# Nanobody replacements against a retrotransposon gag domain

The target is the retrotransposon gag domain-containing protein from Acereae.

Target sequence: MQTEVPEFQGSLQLEEFLEWVGIVEKILEFKKVPEREKVALVSTRLRGRAAAWWQQLKLTRNRSGKPKIFDWEKMKGKLHAEFLPHNFQRLMYQRLQNL

Starting nanobody binder, numbered sequentially along the chain: EVQLQASGGGLVQAGGSLRLSCAASGRTSGNYAMAWFRQAPGKEREFVTAIRWSSDKTSYTDSVKGRFTISRDNAKNTVYLEMNSLKPEDTAVYYCATKLSVDGGAGPNPSLYDYWGQGTQVTVSS

Folding the sequences together gives this model.
Amino acid sequence: MQTEVPEFQGSLQLEEFLEWVGIVEKILEFKKVPEREKVALVSTRLRGRAAAWWQQLKLTRNRSGKPKIFDWEKMKGKLHAEFLPHNFQRLMYQRLQNL
Amino acid sequence: EVQLQASGGGLVQAGGSLRLSCAASGRTSGNYAMAWFRQAPGKEREFVTAIRWSSDKTSYTDSVKGRFTISRDNAKNTVYLEMNSLKPEDTAVYYCATKLSVDGGAGPNPSLYDYWGQGTQVTVSS
């Protein structure tokens, strides 16, 4: 497999965001990316509004003395919080809990 | 930058077949989707088909379903359009296009696509 992670520009369409996350996770698993490298790899595929948001998040955390995010699950959590509408986050959570 | 080269067009009689190729070069990693569009003289460019790289999911405009098949080469960077049961109304310049982002999906709107090839002429005589 030579496909790299596609870009994400900050779409607020639930289906597009979830498709992108699914592709990311498939690629991270297929390439056996070490945990410490996952966040850096995924961040290179953020563009537009998504890139601006991620950069601002990193700057804010650094100014507050917070550790860098190296864990994919933590990065995924930040992505969900930013790119899913509030009510869709609740509906999404209910679906993952085997609604 | 991605460069796209469409080829394989030509003149064919109605009911015949052609296979188009679209070779991508330059920055080709991370493509989300590739699509074929076509433009007949005096008409607007219209969507024909698309394929998503990671899932191989395809979509087709109604007028070509069952006759056209999009596929990609596992050796990478090339998509094909196999056109069967060709009709005179399939006559057009066929363009391939690619997009790098998931945003907007692999939809039919040409503005979703980032890079375009020069096109290849397909002429179907009756």

All structures and binding effects here come from computation, not measurement.

## Candidate 1

Q: In the starting binder, the first parent, Trp53 in CDR2 has no stable target contact, while Leu100 in CDR3 rests against target Glu7, their backbones hydrogen-bonded. Does p.Trp53Leu with p.Leu100Arg improve the fit to the target?

A: Yes, predicted binding improves, and this candidate becomes the parent. Leu53 only grazes target Gln2. Arg100 keeps the backbone bond but sits near the like-charged target Arg45. Binder Ser29 gains a backbone bond with target Glu4. These contacts do not clearly explain the gain, and neither replacement can be credited alone.

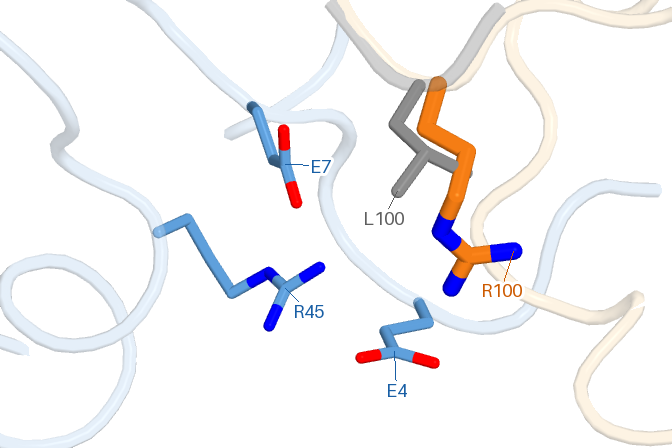
The p.Leu100Arg site with target Glu4, Glu7 and Arg45, showing the old side chain in gray, the new in orange and target residues in blue. Dashes in these pictures mark polar contacts in a single prediction; a bond that most other predictions lack is treated as absent in the text.

## Candidate 2

Q: Binder Asn31 in CDR1 hydrogen-bonds to target Gln2 through its own backbone. Is p.Asn31Leu likely to strengthen binding?

A: Yes, stronger binding is predicted, and Leu31 is carried forward. Its backbone makes the same bond. Among other shifts, the backbone of binder Gly30 now bonds to target Gln2, and binder Arg100 settles against target Glu7, away from target Arg45. The benefit may therefore be indirect.

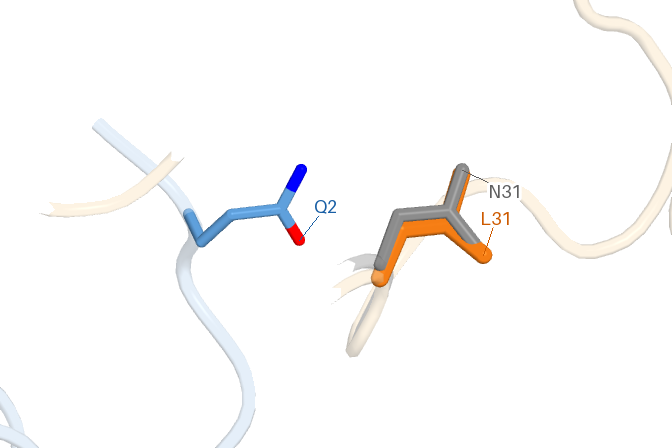
The p.Asn31Leu site with target Gln2.

## Candidate 3

Q: Binder Ser54 in CDR2 touches target Ile23, and binder Ser101 in CDR3 touches target Gln9. Claim: a candidate with p.Ser54Arg and p.Ser101Ile binds about as well as the parent. True or false?

A: False; it is predicted to bind far worse, and the parent stays. Arg54 reaches target Gln2, Pro6 and Ile23 and bonds to the backbone of target Glu4. Ile101 only brushes target Glu7 and Gln9, and binder Tyr32 loses target Ile23. A charge beside nonpolar residues may be costly, though either replacement could be responsible.

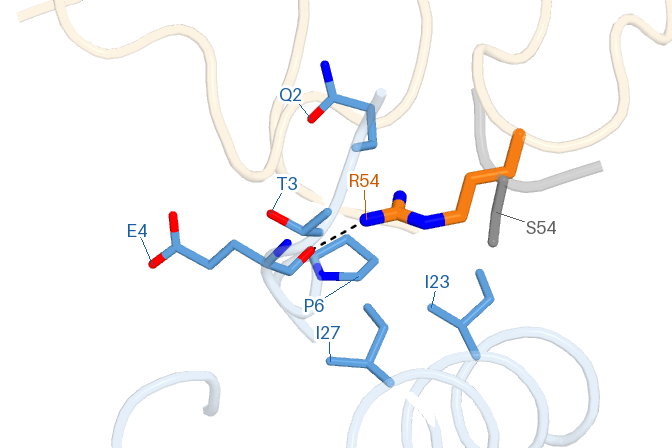
The p.Ser54Arg site with target Gln2, Glu4, Pro6 and Ile23.

## Candidate 4

Q: The backbone of binder Gly30 in CDR1 bonds to target Gln2, and binder Ser54 touches only target Ile23. How does predicted affinity change with p.Gly30Ser and p.Ser54Phe?

A: Predicted affinity rises, and both replacements join the parent. Phe54 lies against target Gln2, Pro6, Ile23 and Ile27, while Ser30 meets target Glu4. Binder Ser29 gains backbone hydrogen bonds to target Gln2, Thr3 and Glu4. The ring plausibly buries a largely nonpolar patch between loop and helix, but its share of the gain is not isolated.

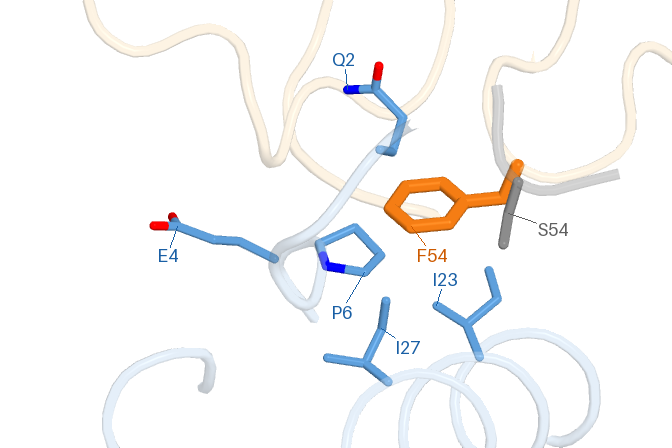
The p.Ser54Phe site with target Gln2, Pro6, Ile23 and Ile27.

## Candidate 5

Q: Binder Ser30 sits against target Glu4, and binder Leu53 against target Gln2. Do p.Ser30Thr and p.Leu53Gln strengthen the binder's hold?

A: No, modelled binding gets weaker, so neither is kept. Thr30 touches target Glu4 and Arg45, and Gln53 still meets target Gln2. Binder Ser29, however, loses its backbone bonds to target Gln2 and Thr3, suggesting that the pair disturbs how CDR1 lies along the target loop.

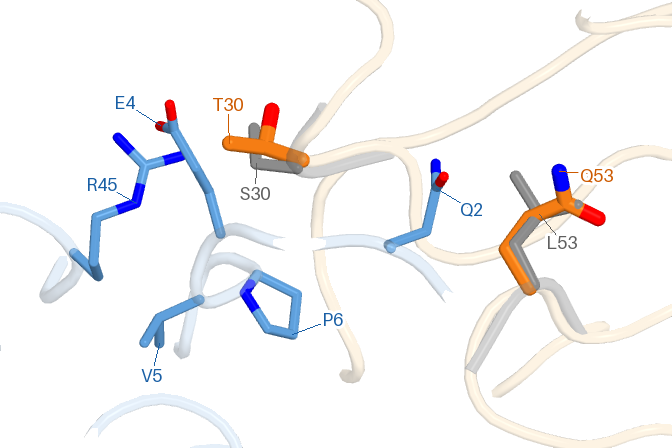
The p.Ser30Thr and p.Leu53Gln sites with target Gln2, Glu4 and Arg45.

## Candidate 6

Q: Binder Leu31 bonds through its backbone to target Gln2, which binder Leu53 also touches. Judge p.Leu31Gln with p.Leu53Ser: does binding drop?

A: Yes, predicted binding drops sharply, and the parent is retained. No reliable bound arrangement emerges, so there are no new contacts to interpret. The leucines may help shape the binder's loops in a way these polar residues cannot, but that is conjecture.

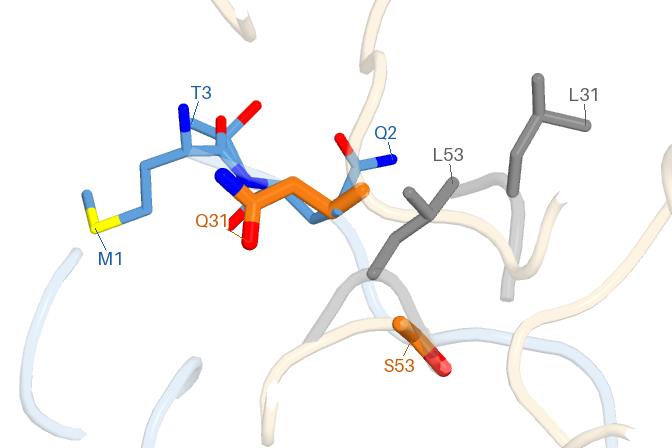
The p.Leu31Gln and p.Leu53Ser sites, overlaid on the parent's pose, with target Met1, Gln2 and Thr3.

## Candidate 7

Q: In CDR3, the backbone of binder Gly104 bonds to target Glu16, which binder Gly105 just grazes. Does p.Gly104Lys with p.Gly105Pro improve complementarity at the interface?

A: No, computed binding worsens, and the glycines stay. Lys104 keeps the backbone bond without forming a salt bridge, and Pro105 presses on target Glu16. Nearby contacts shift, with binder Arg100 again approaching target Arg45. The loop may need flexibility that this pair removes.

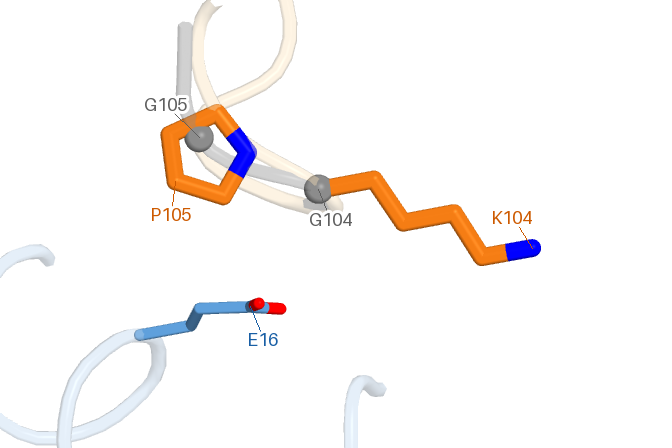
The p.Gly104Lys and p.Gly105Pro sites with target Glu16.

## Candidate 8

Q: Binder Ser29 in CDR1 bonds through its backbone to target Gln2, Thr3 and Glu4, and its side chain touches and hydrogen-bonds to that glutamate. Is p.Ser29His likely to strengthen binding?

A: No, the prediction is about neutral, and Ser29 remains. His29 loses the side-chain bond but preserves the other contacts. This position probably works mainly through its backbone.

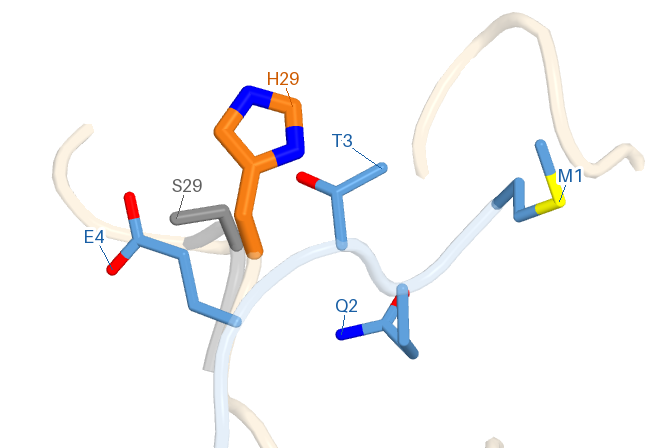
The p.Ser29His site with target Gln2, Thr3 and Glu4.

## Candidate 9

Q: Binder Ser30 rests on target Glu4. Claim: the p.Ser30Phe candidate and the parent bind about equally. True or false?

A: True, they are predicted to bind about equally, and the parent stands. Phe30 touches target Glu4 and Arg45, and binder Arg100 gains a salt bridge with target Glu7. There seems to be room for a ring, but little reward for laying it against charged residues.

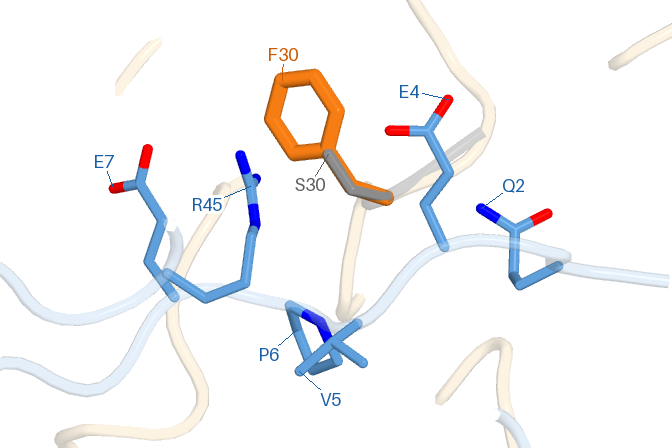
The p.Ser30Phe site with target Glu4, Glu7 and Arg45.

## Candidate 10

Q: Binder Phe54 covers target Gln2, Pro6, Ile23 and Ile27. Binder Asp103 in CDR3 touches target Phe8, Gln9 and Ser11 and bonds to the target backbone at Gln9, Gly10 and Ser11. What happens to predicted affinity with p.Phe54Ser and p.Asp103Asn?

A: Predicted affinity falls steeply, and both are discarded. Ser54 reaches only target Ile23. Asn103 still bonds to target Gln9 and Gly10 but loses target Phe8 and Ser11. Uncovering the nonpolar patch and loosening the hold on the loop could both contribute.

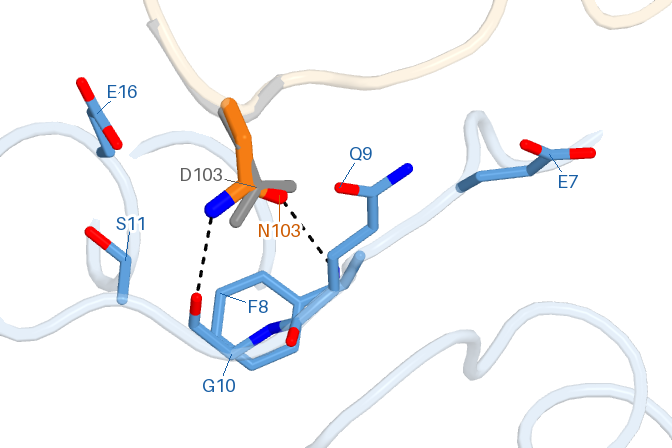
The p.Asp103Asn site with target Phe8, Gln9, Gly10 and Ser11.

## Candidate 11

Q: Binder Asp103 bonds to the target backbone from Gln9 to Ser11 but lies near the like-charged target Glu16. Does p.Asp103Ser tighten the binder's grip?

A: No, predicted binding weakens, and Asp103 stays. Ser103 only skims target Gln9 and Glu16, and binder Ser101 loses target Glu7 and Gln9. A carboxylate can accept hydrogen bonds from successive backbone NH groups, which apparently outweighs any nearby repulsion.

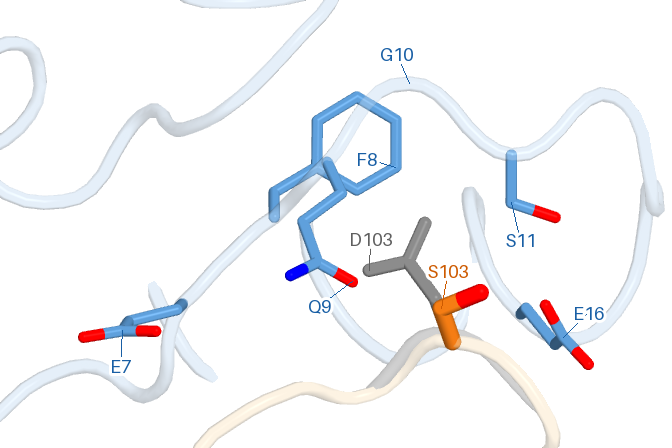
The p.Asp103Ser site with target Gln9, Gly10, Ser11 and Glu16.

## Candidate 12

Q: Binder Ser30 meets target Glu4, while binder Phe54 spans target Gln2, Pro6, Ile23 and Ile27. Judge p.Ser30Leu with p.Phe54Asp: does binding drop?

A: Yes, a large drop is predicted, so the parent is unchanged. The candidate cannot be placed on the target with any certainty. Since position 30 tolerates bulky phenylalanine, the likelier cause is trading the ring at 54 for a charge facing nonpolar residues.

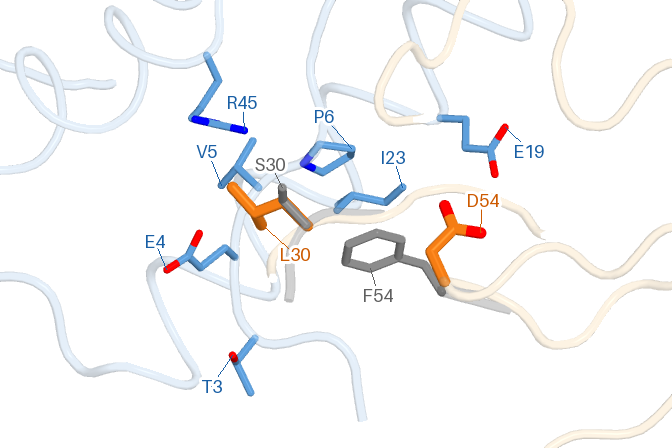
The p.Ser30Leu and p.Phe54Asp sites, overlaid on the parent's pose, with target Glu4, Pro6, Ile23 and Arg45.

## Candidate 13

Q: Binder Tyr32 in CDR1 lies against target Pro6, Glu19 and Ile23 and hydrogen-bonds to that glutamate. Binder Phe54 shares target Pro6 and Ile23. Does p.Tyr32Asn with p.Phe54Met make the surfaces more complementary?

A: No, modelled binding worsens greatly, and both rings are kept. Asn32 touches only target Pro6, while Met54 retains target Gln2, Ile23 and Ile27 but loses the proline. Thinner coverage of the patch and the missing bond to target Glu19 probably both matter.

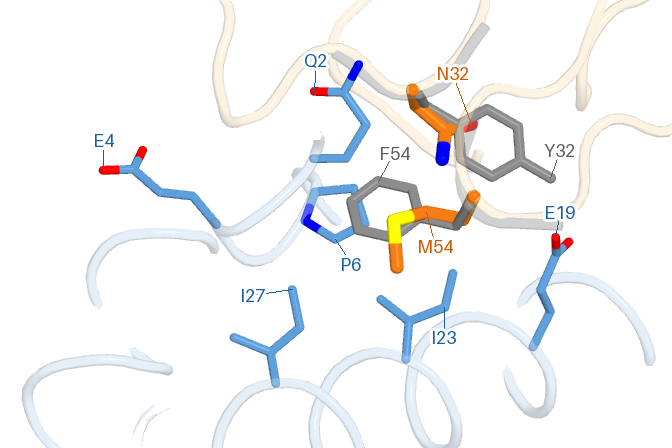
The p.Tyr32Asn and p.Phe54Met sites with target Pro6, Glu19, Ile23 and Ile27.

## Candidate 14

Q: Target Glu19 receives a hydrogen bond from binder Tyr32 and forms a salt bridge with binder Arg52 in CDR2. Is p.Tyr32Trp with p.Arg52Ser likely to strengthen binding?

A: No, much weaker binding is expected, and the candidate is set aside. Trp32 still covers target Pro6, Glu19 and Ile23 but lacks the hydrogen bond, and Ser52 makes no lasting contact. Leaving the glutamate without either polar partner may explain the loss, though the two effects cannot be separated.

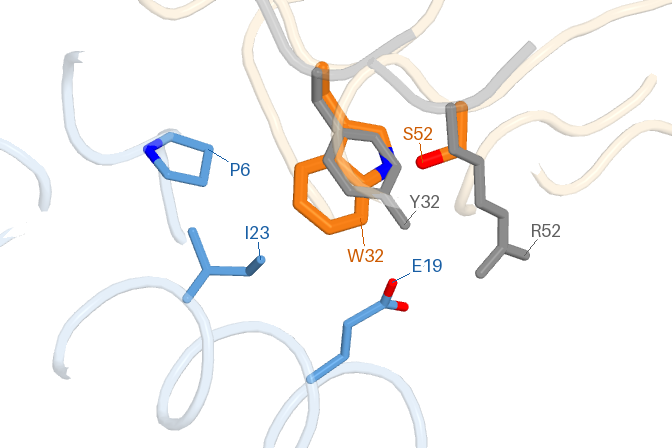
The p.Tyr32Trp and p.Arg52Ser sites with target Pro6, Glu19 and Ile23.

## Candidate 15

Q: Binder Tyr32 and Phe54 both touch target Pro6 and Ile23, and reach target Glu19 and Ile27 respectively. Claim: p.Tyr32Asn with p.Phe54Tyr leaves binding about equal to the parent's. True or false?

A: False; predicted binding is worse, and neither is adopted. Asn32 hardly reaches target Pro6. Tyr54 loses target Ile27 but touches target Gln2, Pro6 and Ile23 and bonds to the backbone of target Glu4. The loss is smaller than in candidate 13, which also carries Asn32, suggesting that a ring suits position 54 better than methionine.

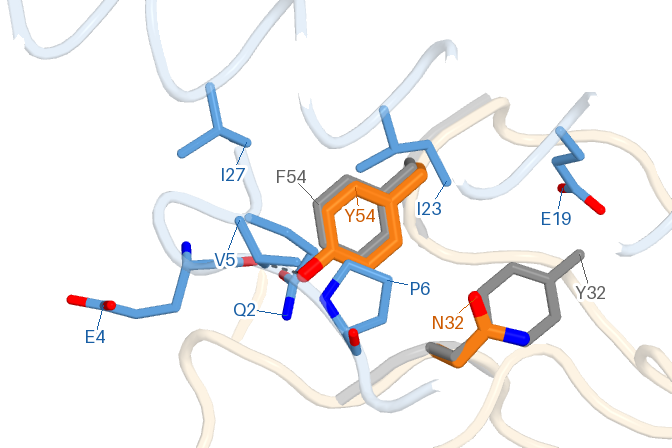
The p.Tyr32Asn and p.Phe54Tyr sites with target Glu4, Pro6, Glu19 and Ile23.

## Candidate 16

Q: Binder Ser30 lies against target Glu4. What change in predicted affinity follows p.Ser30Asp?

A: Predicted affinity holds steady, and the parent keeps Ser30. Asp30 still touches target Glu4 and forms a salt bridge with target Arg45, but it sits near the negative target Glu7. Binder Ser29 also loses its side-chain bond to target Glu4. Gains and costs may cancel.

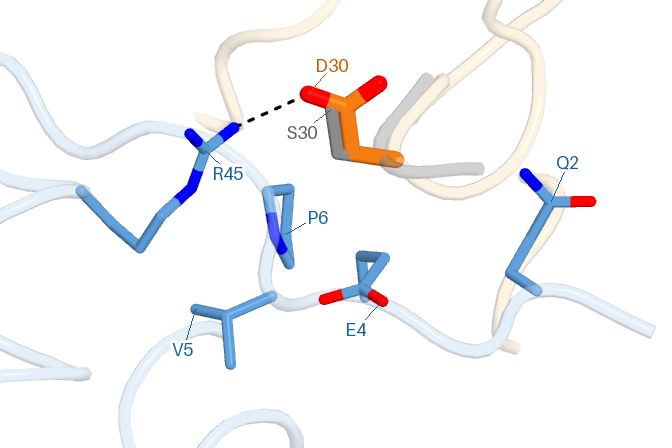
The p.Ser30Asp site with target Glu4 and Arg45.

## Candidate 17

Q: Binder Gly105 makes only glancing contact with target Glu16. Does p.Gly105Met strengthen the hold on the target?

A: No, computed binding stays roughly where it is, and the replacement is not kept. Met105 lies along target Glu15, Glu16 and Glu19. A nonpolar side chain probably gains little from covering such an acidic surface.

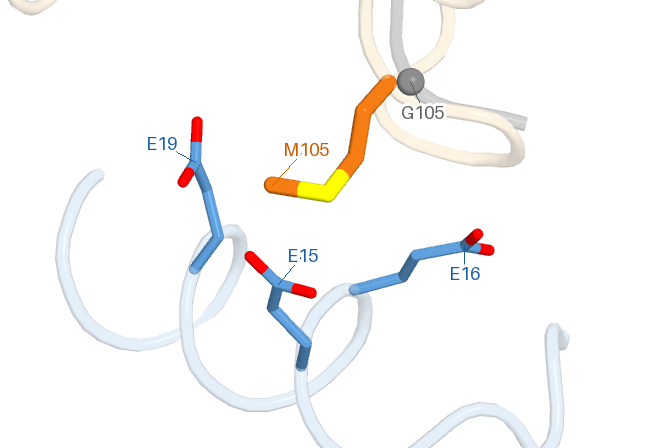
The p.Gly105Met site with target Glu15, Glu16 and Glu19.

## Candidate 18

Q: Binder Asp103 nestles against the target loop from Phe8 to Ser11, bonding to its backbone. Judge p.Asp103Gly: does binding drop?

A: Yes, predicted binding drops, and the parent remains. Gly103 offers only a bond from its backbone to target Gln9. As with serine, losing the carboxylate's hydrogen bonds is the likely cause.

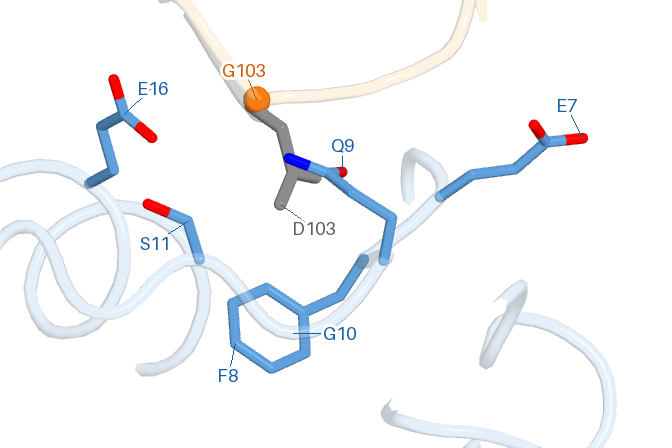
The p.Asp103Gly site with target Phe8, Gln9, Gly10 and Ser11.

## What this target wants from a binder

The best design is candidate 4, carrying p.Gly30Ser, p.Asn31Leu, p.Trp53Leu, p.Ser54Phe and p.Leu100Arg. It is predicted to bind far better than the starting nanobody, with a confidently modelled interface.

Final sequence: EVQLQASGGGLVQAGGSLRLSCAASGRTSSLYAMAWFRQAPGKEREFVTAIRLFSDKTSYTDSVKGRFTISRDNAKNTVYLEMNSLKPEDTAVYYCATKRSVDGGAGPNPSLYDYWGQGTQVTVSS

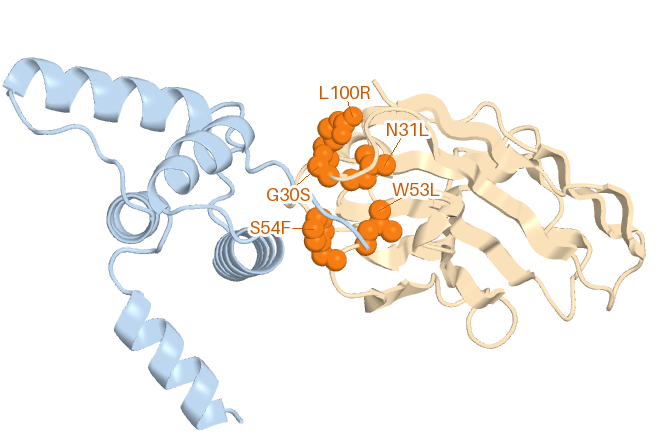
The whole final complex, with the target in pale blue, the binder in pale orange and side chains that differ from the start as orange spheres.

The predictions favor an aromatic ring at binder position 54, where phenylalanine covers target Pro6, Ile23 and Ile27. They also favor binder Tyr32 and Arg52 as polar partners for target Glu19, and leucine at binder position 53, although the evidence for all these positions comes from paired replacements. Single replacements support binder Leu31 and Asp103, whose carboxylate holds the target backbone from Gln9 to Ser11.

Backbone hydrogen bonds from binder positions 29, 31, 100, 102 and 104 carry much of the remaining modelled interface, so the loop shapes appear worth preserving. Histidine at binder position 29, phenylalanine or aspartate at 30 and methionine at 105 bring no predicted gain.

In the binder, the predictions argue against a small or charged residue at 54, asparagine at 32, removing the Tyr32 and Arg52 pair, making both 31 and 53 polar, combining Lys104 with Pro105, and giving up the aspartate at 103.